# Nanobody design against serine acetyltransferase

The target is serine acetyltransferase from Gammaproteobacteria.

Target sequence: MSKFNFVSDYNAYVTFYKYKSPLPIFQVFMTPGFLLLILYRFYSSIYCLGGIFRFLGRLLWLLTYFLFGCDINPRCKIYGTLIMPHPVGIVLGEGVVLDGCNVIYQNVTLGVNRGHYPHLKNVTVYTSAVVCGDVKLEDEIIPALSKILKNK

Starting nanobody, numbered sequentially along the chain: QVQLQESGGGLVQAGGSLRLSCAVSGSSLHIGRVGWYRQAPGKQREFVASIPEHGFTSYRDSVKGRFTISRDNAKNTVYLQMNSLKPEDTAVYYCNAKAVDPETYTGKWDYWGQGTQVTVSS

Folding the sequences together gives this model.
């Protein structure tokens, strides 16, 4: 298992929100997108241990589903940081790869098309965009309500 | 319409430093990302660095640790601090802004500046 990225995730949220406290630990822990990301890293790590831990990981995934109304698959690969300003209605599928720092707004779906999933690096995805299939983007924005379906 | 004005280019010795500026004006759009690209003679334009409105800076691997992108919101200006410059950094540097509709966040617009020459002598 790679090194836990708590410090990187914490600093990402401090930088993004620019909290008005010199030590904003309380504000970060009251930020729903941060809580969802940390919970995902926890249940993804448990799920990937296999055996009985896969079952435990699925239970925590289910809990996250109920708590946030978001579905971040434990096999989704978030190598960098992820900012979710409004962590509601977000669906990140099993094969999705997020690298660098990505920002994903509410009701965004990154999903499968014919066995392929998006790979995003340093991308901002605005509200209600749907991105499915073999979409590889770096240093880009995806406008709100976009529907990008790549058959490959 | 969005207008981008670059400045700060010039001639510098290897190992030296320059600071490029990109002033963003006339914006009726929501600017989601601002960045720097460069193009050397006979080569394709390549990514250097970018800074989103919200989120983290990004860098081309070859400039990471030497270049720093930053933003001054009060002046509506994005800077590229270039340290430890090398002859291979010689290029025309272009500012780029990626924008969406300010109310709906739909649509996509790319704006480019005219470019500023950076020449690094050995």
């Amino acid at each position: 298992m790679s090194k836990f990225n708590f410090v990187s995730d914490y600093n990402a949220y401090v930088t993004f929100y620019k909290y008005k406290s010199p030590l904003p630990i309380f504000q970060v822990f009251m930020t729903p997108g941060f809580l969802l990301l940390i919970l995902y890293r926890f249940y993804s790590s448990i799920y990937c241990l296999g055996g009985i831990f896969r079952f435990l990981g699925r239970l925590l995934w289910l809990l996250t589903y109920f708590l946030f109304g978001c579905d971040i698959n434990p096999r989704c690969k978030i190598y960098g940081t992820l900012i979710m300003p409004h962590p509601v209605g977000i669906v990140l599928g099993e094969g999705v790869v997020l690298d660098g720092c990505n920002v994903i707004y509410q009701n965004v779906t990154l999903g499968v098309n014919r066995g392929h999933y998006p790979h995003l690096k340093n991308v901002t995805v605005y509200t209600s965009a749907v991105v499915c299939g073999d979409v590889k983007l770096e240093d880009e924005i995806i406008p709100a309500l976009s529907k990008i379906l790549k058959n490959k | 319409q969005v207008q981008l004005q670059e400045s700060g280019g010039g001639l510098v010795q290897a190992g030296g430093s320059l600071r490029l500026s990109c002033a963003v004006s006339g914006s009726s759009l929501h600017i989601g990302r601002v960045g720097w690209y460069r193009q050397a003679p006979g080569k394709q334009r390549e990514f250097v660095a970018s800074i989103p409105e919200h989120g983290f800076t990004s860098y081309r691997d070859s400039v990471k640790g030497r270049f720093t992108i930053s933003r001054d919101n009060a002046k509506n200006t994005v800077y590229l601090q270039m340290n430890s410059l090398k002859p291979e950094d010689t290029a025309v540097y272009y500012c780029n802004a990626k924008a969406v509709d300010p109310e709906t966040y739909t649509g996509k617009w790319d704006y480019w500046g005219q470019g500023t020459q950076v020449t690094v002598s050995s």

Every structure and outcome here is a computational prediction rather than an assay measurement.

## 1. p.Lys98Asn

With p.Lys98Asn in CDR3, the mutant ranks worse than the starting design, which remains the running best. The binder's Lys98 forms a salt bridge with target Asp139 and rests against Glu140 and Ile141, whereas Asn98 reaches only Ile141. Binder Arg33 also loses its bridge to Asp139, and several hydrogen bonds rearrange. A short, neutral amide probably complements this acidic patch less well than lysine does.

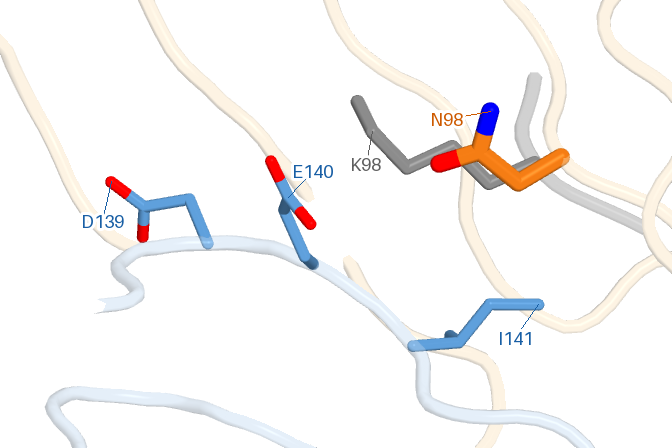
Change p.Lys98Asn beside target Asp139, Glu140 and Ile141, with the old side chain gray, the new one orange and target residues blue. These views use one predicted model apiece and draw its polar contacts as dashes; the text follows the consensus of the predictions, so the two can differ.

## 2. p.Thr106Tyr

The CDR3 change p.Thr106Tyr makes the modelled interaction far weaker and is dropped. Both side chains lie against target loop residues Ala144 and Leu145, so the contacts do not explain the loss. The large ring may fit poorly where compact threonine sits.

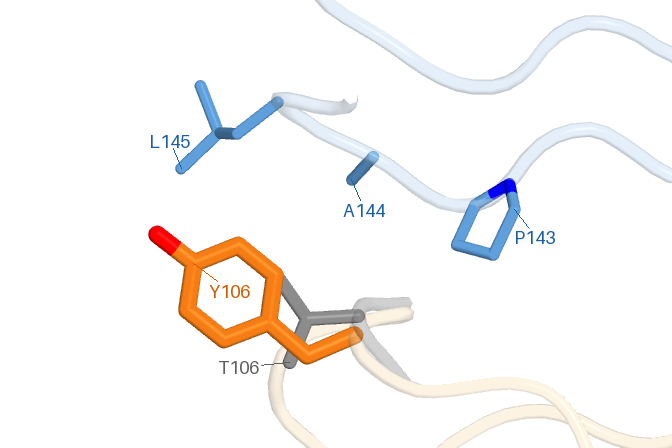
Change p.Thr106Tyr near target Pro143, Ala144 and Leu145.

## 3. p.Tyr105Phe

Removing a CDR3 hydroxyl with p.Tyr105Phe leaves the ranking about level, so tyrosine stays. Either ring leans on target Tyr126, and the backbone hydrogen bond to target Ala144 persists. Neither contact appears to need the hydroxyl.

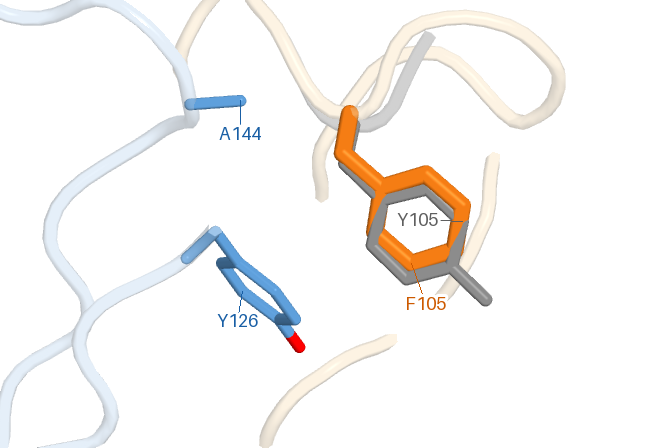
Change p.Tyr105Phe with target Tyr126 and Ala144.

## 4. p.Arg33Gly

This mutant carries p.Arg33Gly in CDR1; it ranks worse and is set aside. Arg33 hydrogen-bonds to the target's Asn122 backbone, pairs with Asp139 and lies along Glu140 and Ile141. Glycine keeps no lasting contact. Binder Tyr37 and Lys98 also lose their bonds to Asp139, and Ser58 no longer rests on Asn122. Removing the side chain seems to leave this patch poorly covered.

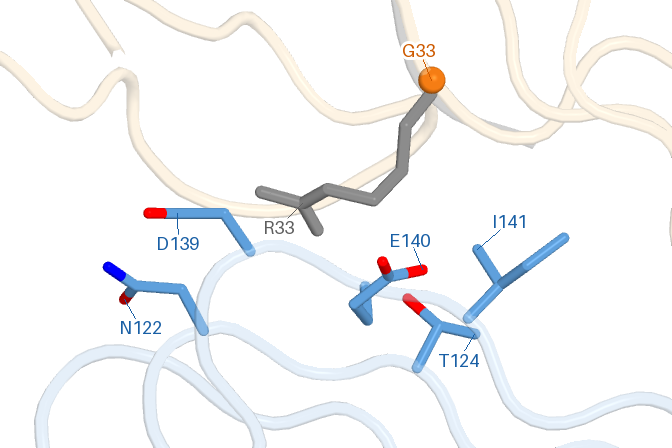
Change p.Arg33Gly among target Asn122, Thr124, Asp139, Glu140 and Ile141.

## 5. p.Thr104Asn

After p.Thr104Asn in CDR3, the modelled interaction is essentially unchanged, and the change is not kept. Both residues only graze target Ala144, so exchanging small polar side chains here probably has little to act on.

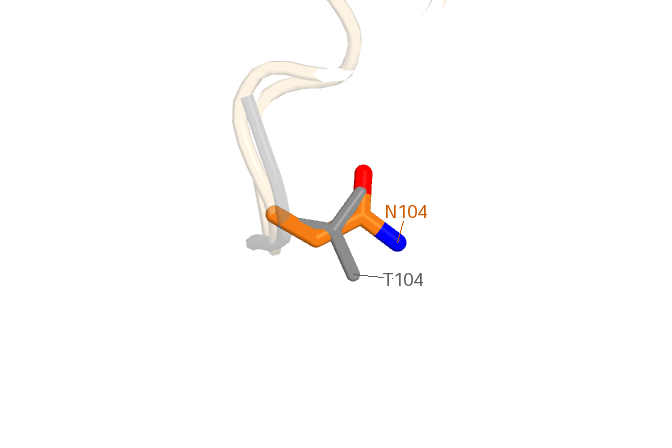
Change p.Thr104Asn, with no target residue close enough to draw.

## 6. p.Gly55Phe and p.Phe56Tyr

Together, the CDR2 changes p.Gly55Phe and p.Phe56Tyr rank about the same as the running best, and neither is retained. Gly55 only brushes target Phe16 and Val103, while Phe55 settles against Lys18. Phe56 contacts target Ala12, Thr15, Thr81 and Cys101, but Tyr56 keeps just Ala12 and Cys101. Binder Glu53 gains a hydrogen bond to the target's Tyr105. Gains and losses may cancel, though the pair cannot be separated.

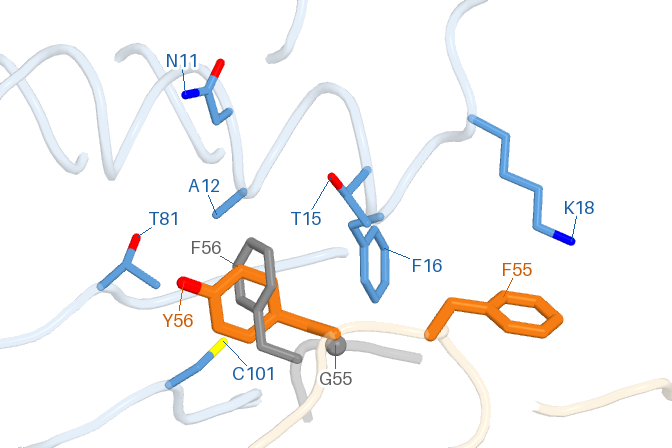
Changes p.Gly55Phe and p.Phe56Tyr near target Ala12, Thr15, Phe16, Lys18, Thr81 and Cys101.

## 7. p.Phe56Trp

Enlarging the CDR2 ring through p.Phe56Trp makes no real difference to the ranking, so the starting design stands. Tryptophan keeps target Ala12 and Cys101 but trades Thr15 and Thr81 for Asn11. This surface, where a helix meets a strand, seems to accommodate extra bulk without rewarding it.

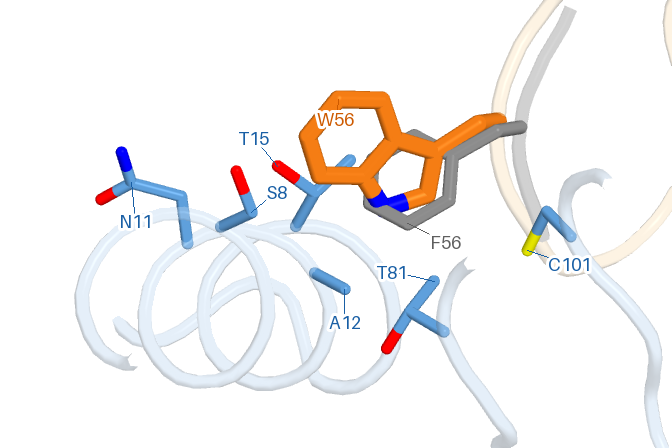
Change p.Phe56Trp near target Asn11, Ala12, Thr15, Thr81 and Cys101.

## 8. p.Arg33Leu

With p.Arg33Leu in CDR1, the modelled interaction gets stronger, and this mutant becomes the running best. Leucine gives up arginine's salt bridge and hydrogen bond but nestles against target Asp139, Glu140 and Ile141. Binder Lys98 moves its salt bridge from Asp139 to Glu140, and Ser58 gains a hydrogen bond to Asp139 as Tyr37 loses one.

Glycine also removes the charge, yet ranks worse. The likely lesson is that position 33 needs to fill space, and that leucine does so without the cost of burying a charged group.

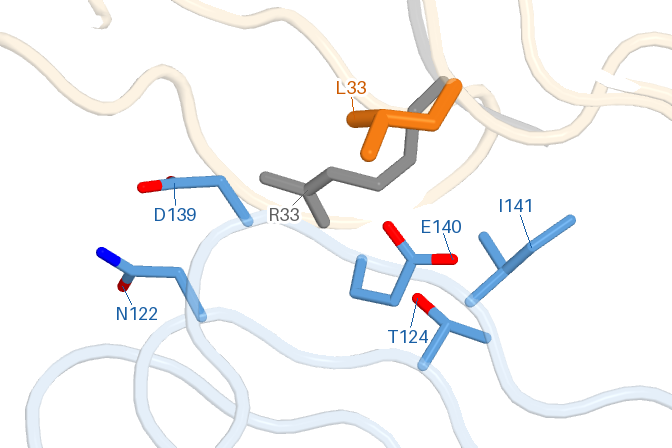
Change p.Arg33Leu among target Asn122, Thr124, Asp139, Glu140 and Ile141.

## 9. p.Phe56Ile

Adding p.Phe56Ile in CDR2 gives a mutant that ranks better, and it is carried forward along with Leu33. Isoleucine meets the same target residues as phenylalanine does in this background: Ala12, Thr15 and Cys101. Binder His54 gains contact with target Val103, while Leu33 loses Ile141. The smaller, branched side chain may let the loop settle differently, but the contacts offer no clear explanation.

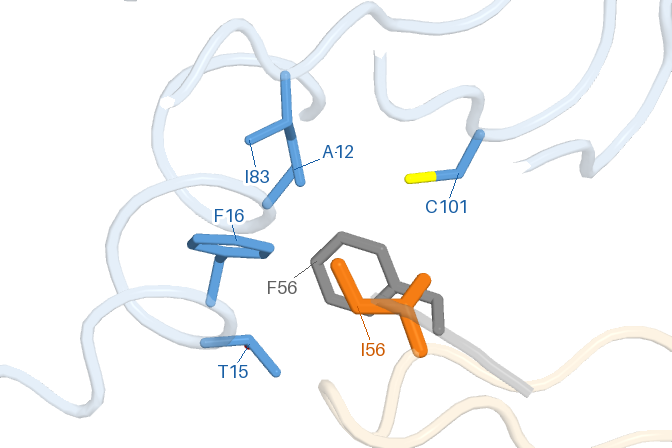
Change p.Phe56Ile beside target Ala12, Thr15, Phe16, Ile83 and Cys101.

## 10. p.Pro52Asn and p.Ile56Phe

Combining p.Pro52Asn and p.Ile56Phe in CDR2 makes the modelled interaction stronger, and both enter the running best. Pro52 has no persistent target contact, and Asn52 only skims Val103 and Thr124. The restored Phe56 keeps target Ala12, Thr15 and Cys101 and now also reaches Phe16 and Ile83. Binder Glu53 gains a hydrogen bond to target Tyr126, while His54 leaves Val103.

This design differs from mutant 8 only at position 52, which points to a benefit from p.Pro52Asn. Releasing proline's backbone constraint plausibly lets the ring seat more fully on the hydrophobic patch. Isoleucine alongside Asn52 is untested.

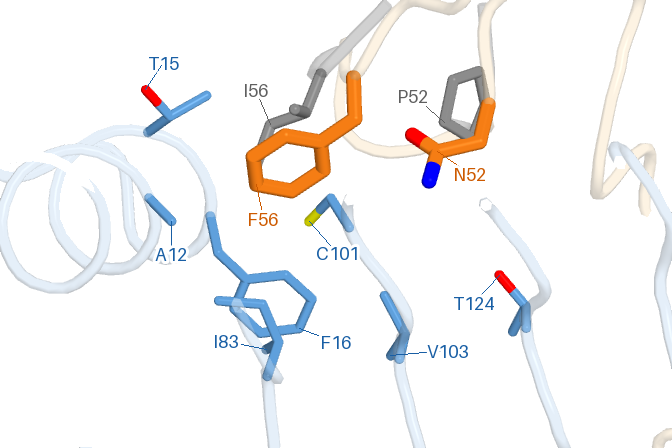
Changes p.Pro52Asn and p.Ile56Phe near target Ala12, Thr15, Phe16, Ile83, Cys101, Val103 and Thr124.

## 11. p.Lys108Gly

The ranking holds steady with p.Lys108Gly in CDR3, and lysine is retained. Lys108 forms a salt bridge with target Glu140 and rests on Pro143, whereas glycine makes only glancing contact with Pro143. The bridge appears dispensable, perhaps because binder Lys98 already pairs with Glu140.

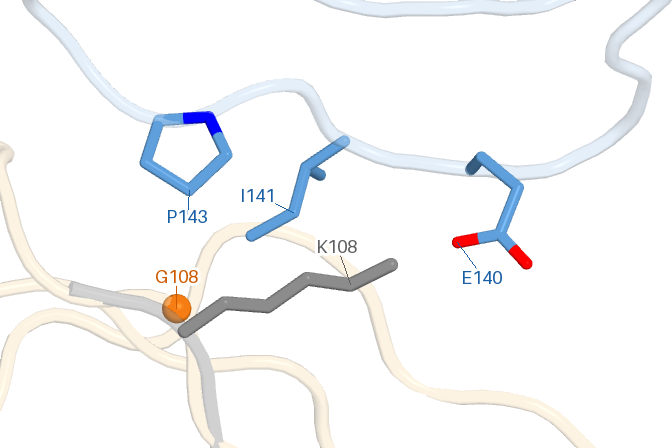
Change p.Lys108Gly near target Glu140, Ile141 and Pro143.

## 12. p.Asn52Thr and p.Tyr105Leu

Pairing p.Asn52Thr in CDR2 with p.Tyr105Leu in CDR3 leaves the modelled interaction much as it is, so neither is adopted. Threonine loses asparagine's faint contact with target Val103 and Thr124, consistent with position 52 acting through loop shape. Leu105, like tyrosine, lies against target Tyr126 and keeps the backbone hydrogen bond to Ala144. An aromatic ring seems optional there, although compensation between the changes is possible.

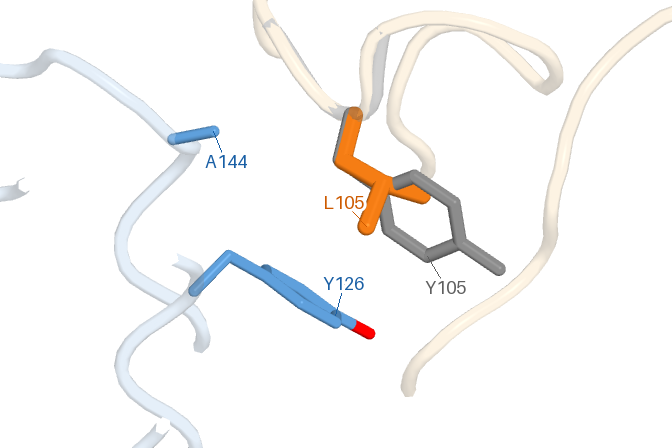
Change p.Tyr105Leu with target Tyr126 and Ala144.

## 13. p.Phe56Trp and p.Ser58Val

The CDR2 mutant with p.Phe56Trp and p.Ser58Val ranks worse and is discarded. Trp56 keeps target Ala12, Thr15 and Cys101 but misses Phe16 and Ile83. Val58 still touches target Asn122, but without a hydroxyl it loses serine's hydrogen bonds to Asn122 and Asp139. A new bond from binder His54 to target Tyr105 does not appear to compensate. Tryptophan alone is neutral in mutant 7, which casts suspicion on valine, but the background differs and either change could be responsible.

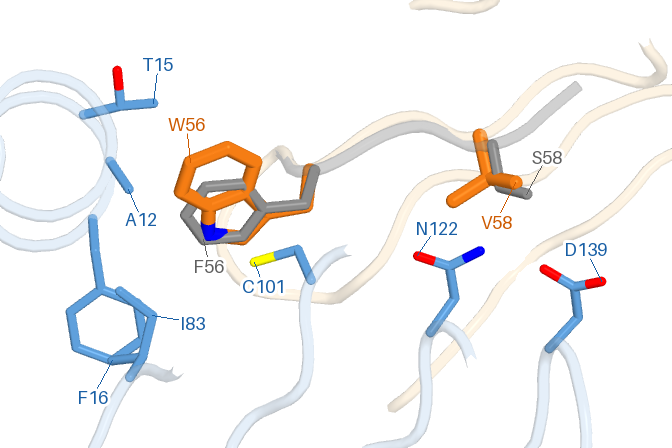
Changes p.Phe56Trp and p.Ser58Val near target Ala12, Thr15, Phe16, Ile83, Cys101, Asn122 and Asp139.

## 14. p.Ser50Ile and p.Glu53Tyr

When p.Ser50Ile and p.Glu53Tyr enter CDR2, the modelled interaction gets far weaker, and the running best stays. Ile50 presses against target Asn122 and Asp139 in place of serine's hydrogen bond to Asp139. Binder Ser58 also loses its bond to Asp139 and its packing against Asn122. Tyr53 gives up glutamate's hydrogen bond to target Tyr126 and finds no stable partner.

Binder His30 and His54 gain hydrogen bonds to target Tyr126 and Tyr105, respectively. Covering the Asp139 carboxylate while removing its donors is probably costly, but neither change is tested alone.

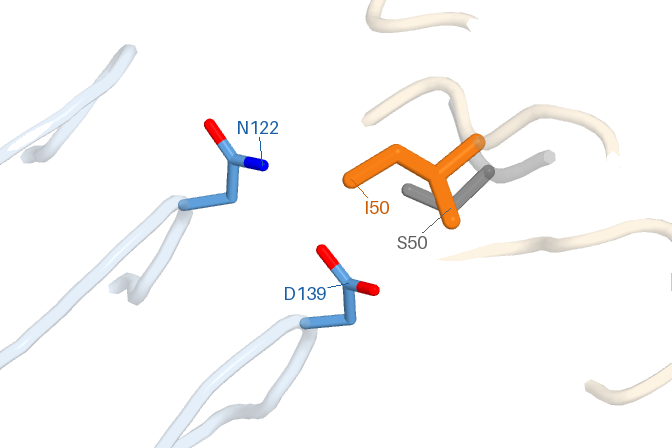
Change p.Ser50Ile beside target Asn122 and Asp139.

## 15. p.Tyr105Phe

Tried on the current running best, p.Tyr105Phe in CDR3 again ranks about the same and is not kept. The contact with target Tyr126 and the backbone hydrogen bond to Ala144 both survive, suggesting once more that the hydroxyl adds little.

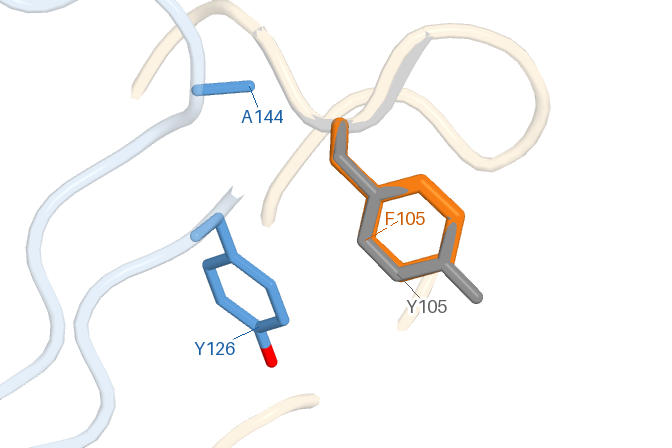
Change p.Tyr105Phe next to target Tyr126 and Ala144.

## The final design

Mutant 10 is the best overall. It differs from the start by p.Arg33Leu and p.Pro52Asn, ranks far better, and has a confidently predicted interface.

Final sequence: QVQLQESGGGLVQAGGSLRLSCAVSGSSLHIGLVGWYRQAPGKQREFVASINEHGFTSYRDSVKGRFTISRDNAKNTVYLQMNSLKPEDTAVYYCNAKAVDPETYTGKWDYWGQGTQVTVSS

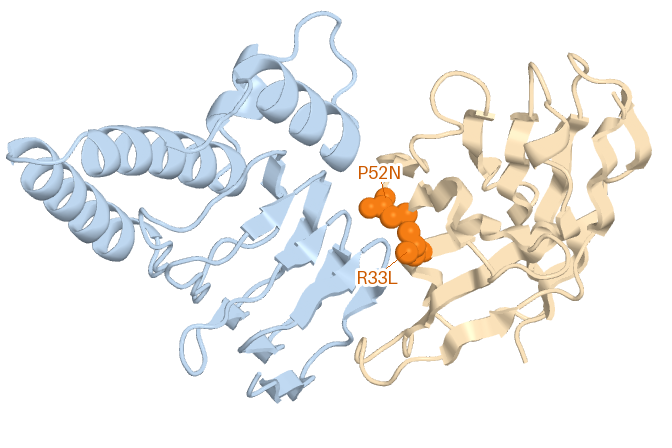
The final complex, with the target pale blue, the binder pale orange and side chains that differ from the start as orange spheres.

## What the predictions favor

Around target Asp139 and Glu140, the predictions favor nonpolar packing alongside well-placed polar partners. Binder Leu33 and framework Phe47 supply the packing, Ser50 and Ser58 donate hydrogen bonds to Asp139, and Lys98 pairs with Glu140. The additional charge at binder position 108 looks optional.

The target patch of Ala12, Thr15, Phe16, Ile83 and Cys101 suits a hydrophobic side chain at binder position 56. Isoleucine ranks better than phenylalanine beside Pro52, while phenylalanine with Asn52 ranks best. In that loop, His54 also meets target Phe16 and Glu53 bonds to Tyr126.

In CDR3, Val100 and Tyr105 cover target Tyr126, and compact Thr106 lies against Ala144 and Leu145. Binder position 105 appears to accept phenylalanine or leucine, both preserving the backbone bond to Ala144.

The predictions argue against glycine at binder position 33, asparagine at 98 and especially tyrosine at 106. They also caution against hydrophobic replacements for Ser50 and Ser58, although that evidence comes only from paired changes.